Engineer: The target is bacterial single-stranded DNA-binding protein.

Target sequence: MNTLKNSVRLTGFLGNDPEVRKFGENKSLARVSIAVNERFKNHQGEWLTDTQWHHLVLWGKHAVFAEKSLRKGSEVAIEGKLINRSYMDKDGDTKYVTEIVVNEIHTFQRKTTLSE

Starting minibinder: GNFGFLDDIDYENLTPEQQREFLEELREELREELREAVREGASEEEARRIVNDYILAMQVQVVLNGNNYEEIMREVRELHRDMREELRELLAER

Structure prediction before any mutation:
């Protein structure tokens, strides 16, 4: 597959628990936001953070994984593809959104927490 | 993880026929769920969410698979338009 055509790789923290919808039997869709933080130093030497939010959409086994294993604050690395789509909002108007259809997702396991 | 043998469907590797069958199943389920929800008194907002969710599921599958992308995306957009109209009719009859 030609990954230069449409490929997104992000690492960040989930902004909400995954919202899962099940369709018929054995079909799952999960939605979750991801915060990607960029640290920078301003002219006064102060460190600041710029946070970029993106919407993730997961299907099938990845949606099941997200439901079982991910929550708000989970740190993940993803690879996926951009999709531009329209939908009907609560008032019936057409809205447009850009989302990332997740192809691969990985968590960062940490064993250094005080919960040990 | 440790879920290799629990993987169900590799949506990137559906044959064109499997993809068509899957999309048709979702189309049938959408119509059934939408009509039942309206019959049971769903608000217009709730009914729109059903349509939006099914349309998104179809689009996600096409993106993951890639086969016949332009043709299927066109069909999904047409379905979305048709379902908006069908919803208006269902609500008007209620």
């Amino acid at each position: 597959m030609n990954t230069l055509k449409n490929s997104v790789r992000l690492t960040g923290f989930l902004g909400n628990d995954p919202e899962v919808r099940k369709f018929g039997e054995n079909k799952s869709l999960a939605r979750v936001s991801i915060a990607v933080n960029e640290r920078f130093k301003n002219h006064q030497g102060e460190w600041l953070t710029d946070t970029q939010w993106h919407h993730l959409v997961l299907w099938g086994k990845h949606a099941v994984f997200a439901e079982k294993s991910l929550r708000k604050g989970s740190e993940v690395a993803i690879e996926g593809k951009l999709i531009n789509r329209s939908y009907m909002d609560k008032d019936g108007d057409t809205k447009y959104v850009t989302e990332i259809v997740v192809n691969e997702i990985h968590t960062f396991q940490r064993k250094t927490t005080l919960s040990e | 993880g440790n879920f290799g043998f629990l993987d169900d469907i590799d949506y990137e590797n559906l044959t064109p026929e499997q993809q068509r069958e899957f999309l048709e199943e979702l189309r049938e389920e959408l119509r059934e769920e939408l009509r039942e929800a309206v019959r049971e008194g769903a608000s217009e907002e709730e009914a729109r969410r059903i349509v939006n969710d099914y349309i998104l599921a179809m689009q996600v599958q096409v993106v993951l698979n890639g086969n016949n992308y332009e043709e299927i995306m066109r069909e999904v957009r047409e379905l979305h338009r048709d379902m908006r109209e069908e919803l208006r009719e269902l609500l008007a009859e209620r």

All structures and outcomes here are computed predictions, not measurements.

Would the binder with L26→Y + L56→Y be a stronger or a weaker candidate?

Analyst: Far weaker, by prediction. Binder residue 26 leaves target F23 for K27 and W59. Y56 keeps the leucine's packing against target L29, V57 and R85, reaches R31 and hydrogen-bonds to E99, but binder Y11, E12 and R48 lose hydrogen bonds. The rings may be too bulky, though either could be responsible. The starting design remains the parent sequence.

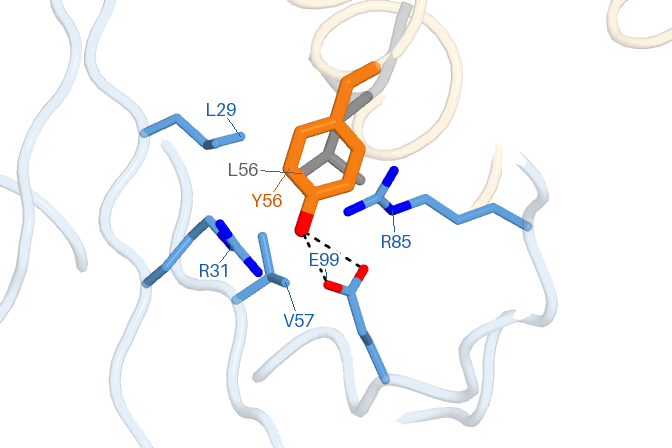
Binder L56→Y is shown with the old side chain gray, the new one orange, and target L29, R31, V57, R85 and E99 blue. Each close-up shows one of several predicted models, with close polar atoms joined by dashes; the description keeps to bonds found in a majority of the models.

Engineer: Does Y11→R + E29→Q make the binder less effective?

Analyst: No, it is predicted to be about equally effective. Binder residue 11 loses contact with target W59, and residue 29 trades a salt bridge with target K27 for a hydrogen bond to the F23 backbone. The old contacts seem dispensable or compensated. The parent sequence stays.

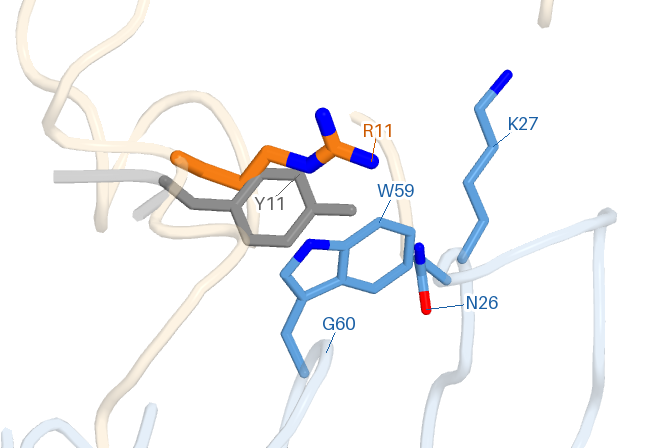
Binder Y11→R is shown with target N26, K27, W59 and G60.

Engineer: Is binding gained or reduced with A42→L?

Analyst: Gained, in the prediction. Neither side chain at this loop position makes lasting contact with the target, so direct contacts don't explain it. The binder settles differently: its R48 meets target D89, and its Q59 meets target R85 and the N84 backbone, while its Y11 and E12 lose their contacts. This candidate becomes the parent sequence.

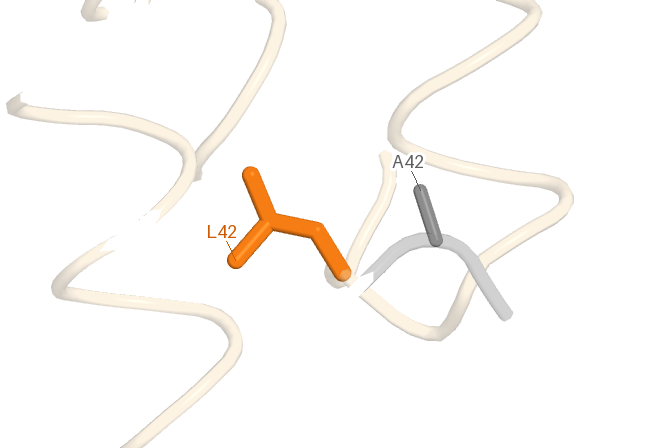
Binder A42→L is shown with the old binder laid onto the new pose and no target residue close enough to draw.

Engineer: Does R48→Q + L79→W compromise recognition of the target?

Analyst: Yes, predicted recognition suffers badly. Binder R48 lies along target M88, D89 and K90 and hydrogen-bonds to the D89 backbone, whereas the shorter glutamine keeps only M88. Binder W79 adds target W59 to that position's contacts with F23 and K27. Lost reach or added bulk could be the cause, and neither substitution is kept.

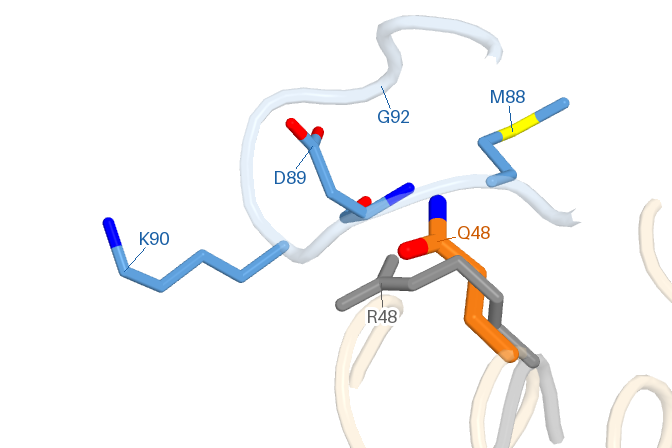
Binder R48→Q is shown with target M88, D89, K90 and G92.

Engineer: Does D53→W hurt binding?

Analyst: Yes, it is predicted to hurt a great deal. D53, on the binder's second helix, forms salt bridges with target R21 and R31. Tryptophan spreads farther, onto target E19 and L29, but has no charge to offer those arginines, and binder R48 loses contacts too. Charge pairing probably matters more here than coverage. The aspartate stays.

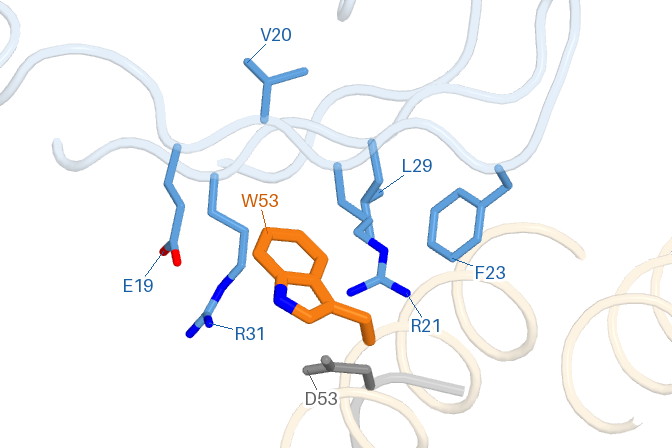
Binder D53→W is shown with target E19, R21, F23, L29 and R31.

Engineer: Would I55→L + L56→Q make a stronger or a weaker candidate?

Analyst: Stronger, the prediction suggests. Binder Q56 still rests against target L29 and R85 and adds hydrogen bonds to target R31 and E99. An amide can both donate and accept, which plausibly suits these oppositely charged neighbours. Binder L55 grazes target S86 to M88, where isoleucine has no stable contact. The binder's R27 and R31 also gain hydrogen bonds to target T94 and the G92 backbone, respectively. The substitutions' effects can't be separated here, and both enter the parent sequence.

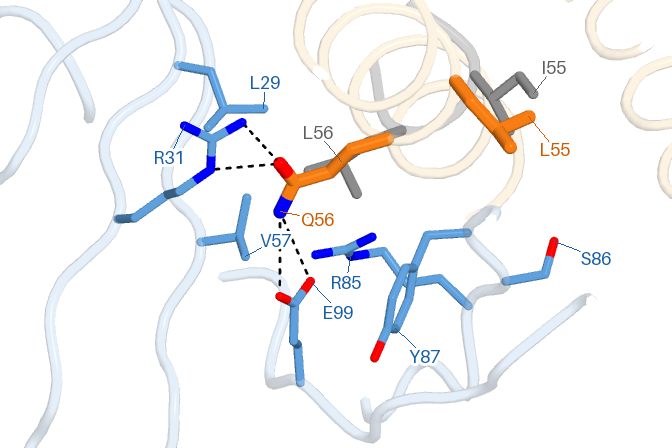
Binder I55→L + L56→Q is shown with target L29, R31, R85, S86, Y87 and E99.

Engineer: Does Q59→N + E86→S render the binder less effective?

Analyst: Yes, less effective as modelled. Binder Q59 lies against target R85 and hydrogen-bonds to S86, while the shorter asparagine only brushes I83 and R85. On the binder's third helix, serine gives up E86's salt bridge with target R21. A new bridge from binder E75 to target K27 apparently can't compensate, and the pair is dropped.

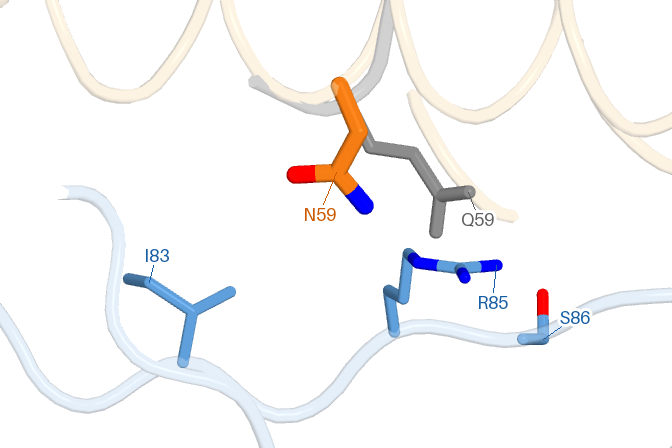
Binder Q59→N is shown with target I83, R85 and S86.

Engineer: Is binding gained or reduced with L30→I + R31→L in the binder's first helix?

Analyst: Predicted binding is reduced. Residue 30 has no lasting target contact either way. Leucine at 31 still touches target M88 but cannot make the arginine's hydrogen bonds to T94 and the G92 backbone, and binder R27 also lets go of target T94. That polar network is the likelier cause, though it isn't isolated. Neither substitution is kept.

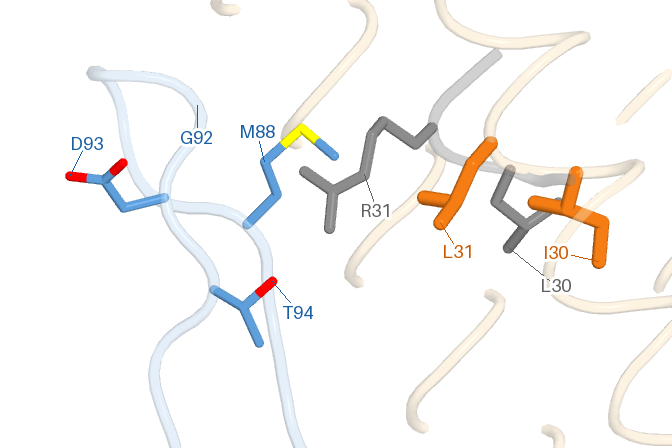
Binder L30→I + R31→L is shown with target M88, G92, D93 and T94.

Engineer: Does Y54→M compromise recognition?

Analyst: Yes, severely, according to the prediction. Binder Y54 packs against target F23, which methionine hardly reaches. The binder shifts, gaining contacts with target M88 while its R27 loses target S86 and T94. A rigid aromatic ring may fix the orientation better than a flexible chain. The tyrosine stays.

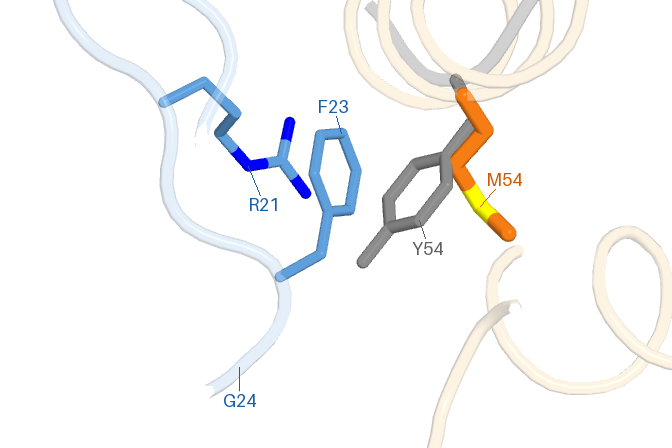
Binder Y54→M is shown with target R21, F23 and G24.

Engineer: Does L55→A hurt binding?

Analyst: No, computed binding is essentially unchanged. Alanine gives up the leucine's faint touch on target S86, Y87 and M88. This suggests that the leucine contributes little, and that the earlier gain owes more to binder Q56. The parent sequence keeps L55.

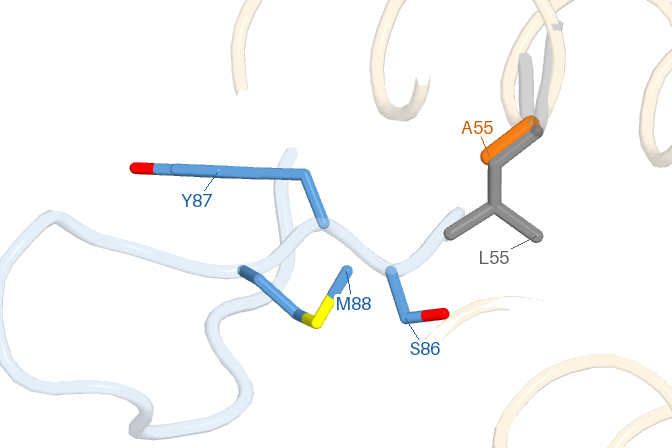
Binder L55→A is shown with target S86, Y87 and M88.

Engineer: Would V63→I give a stronger or a weaker candidate?

Analyst: Neither; it is predicted to be about equivalent. Both side chains, late in the binder's second helix, sit against target K81, I83 and V101. This largely nonpolar patch seems to accept an extra carbon without rewarding it. V63 stays.

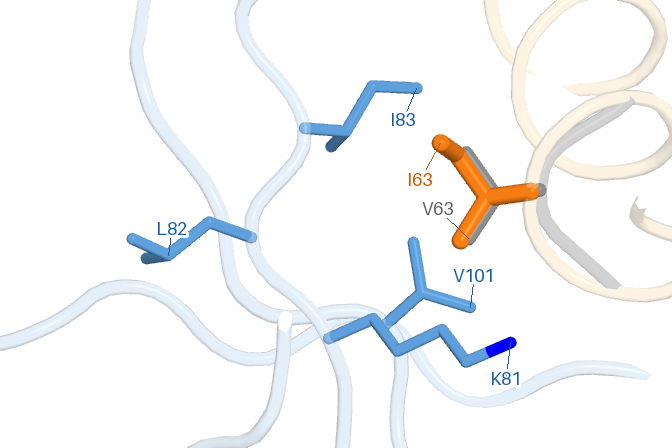
Binder V63→I is shown with target K81, L82, I83 and V101.

Engineer: Does E75→I make the binder less effective?

Analyst: No, it is expected to be about as effective. This third-helix residue exchanges a glancing contact with target K27 for one with W59. Binder L79 gains packing against target W59 as binder V60 loses it, so the changes may cancel. The substitution isn't carried forward.

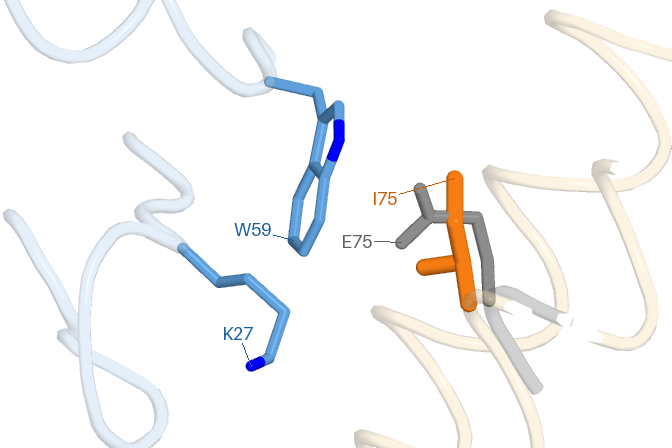
Binder E75→I is shown with target K27 and W59.

Engineer: Is binding gained or reduced with R31→M + Q56→A in the binder?

Analyst: Reduced, as modelled. Methionine keeps contact with target M88 but loses the hydrogen bonds to G92 and T94. Alanine keeps target R85 but loses L29 and the hydrogen bonds to target R31 and E99. Both sites shed polar contacts, so either could account for the decline. The parent sequence stands.

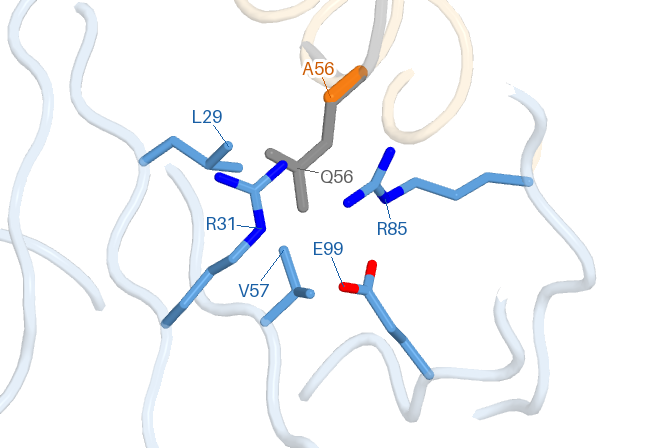
Binder Q56→A is shown with target L29, R31, V57, R85 and E99.

Engineer: Does Q61→L compromise recognition?

Analyst: No, predicted recognition is about the same. Glutamine and leucine both lean on target W59 from the binder's second helix, which suggests that this contact needs no amide. Q61 is retained.

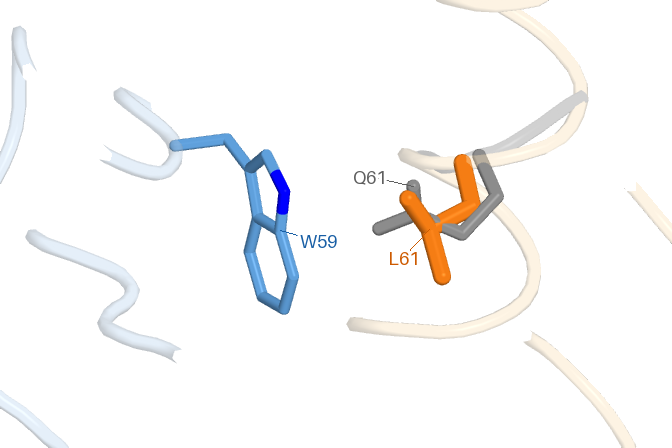
Binder Q61→L is shown with target W59.

Engineer: Does R31→Y + I50→E hurt the binder's binding?

Analyst: Yes, predicted binding falls sharply. Tyrosine loses the arginine's hold on target M88, G92 and T94. Binder E50 forms a salt bridge with target R21, which isoleucine only skims, but the binder moves and its R27 loses target S86 and T94. Either substitution could drive that movement, and neither is kept.

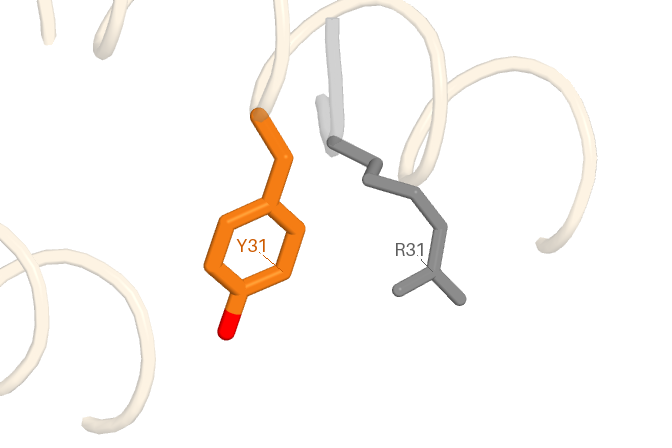
Binder R31→Y is shown with the old binder laid onto the new pose and no target residue near enough to draw.

Engineer: Would N52→F be a stronger or a weaker candidate?

Analyst: Much weaker, by prediction. N52, on the binder's second helix, touches target Y87 and hydrogen-bonds to the M88 backbone. Phenylalanine keeps the Y87 contact but cannot form that bond, and binder R27 and R31 lose contacts as well. The small amide probably helps align the binder with this strand, and it stays.

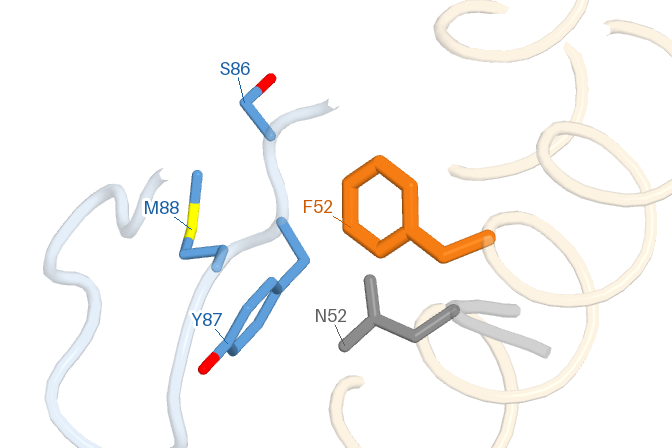
Binder N52→F is shown with target S86, Y87 and M88.

Engineer: Does E75→D render the binder less effective?

Analyst: No, it is computed to be about equally effective. The shorter aspartate loses a marginal contact with target K27. Together with the isoleucine result, this suggests that binder position 75 is peripheral. The parent sequence is unchanged.

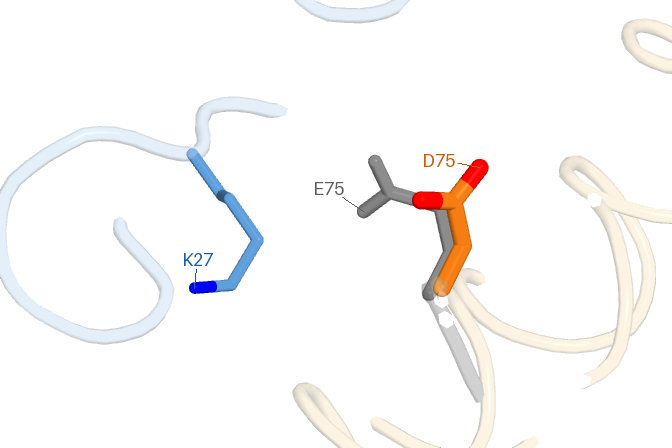
Binder E75→D is shown with target K27.

Engineer: Which design is best overall?

Analyst: The one carrying A42→L + I55→L + L56→Q. It is predicted to bind far better than the start, with a confidently modelled interface.

Final sequence: GNFGFLDDIDYENLTPEQQREFLEELREELREELREAVREGLSEEEARRIVNDYLQAMQVQVVLNGNNYEEIMREVRELHRDMREELRELLAER

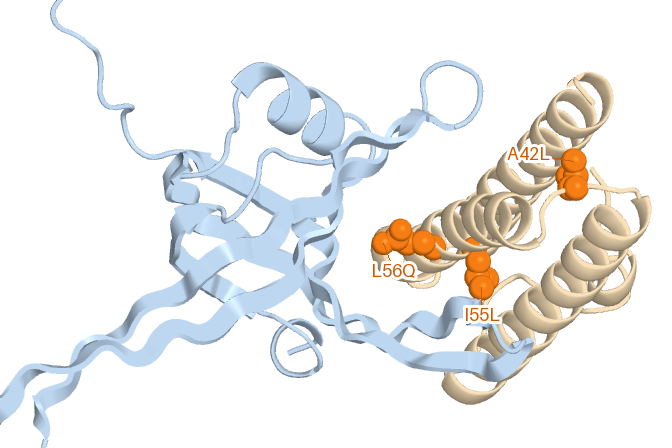
The whole final complex is shown with the target pale blue, the binder pale orange, and side chains that differ from the start as orange spheres.

Engineer: What does this target want from a binder?

Analyst: The predictions favor a helix laid against the target's strands, with polar groups matched to specific partners. On the binder's second helix, that means a small amide at 52 for the target's M88 backbone, an acid at 53 for target R21 and R31, and an aromatic ring at 54 for target F23. Single substitutions give these positions the clearest support. Binder V60, V63 and L64 supply nonpolar packing around target W59, I83 and V101.

Paired substitutions suggest, less directly, glutamine at binder 56 for target R31 and E99, and glutamine at 59 for target S86. They also point to arginines at binder 31 and 48 for the target's stretch from M88 to T94, which binder R27 engages too, and an acid at binder 86 for target R21. Leucine at binder 42 is favored for reasons the contacts leave open.

Binder positions 55, 61, 63 and 75 tolerate the alternatives tried. What the predictions disfavor is shortening side chains that reach polar partners, removing the ring beside target F23, or trading well-placed hydrogen bonds and salt bridges for bulk, even when the larger residue touches more of the target.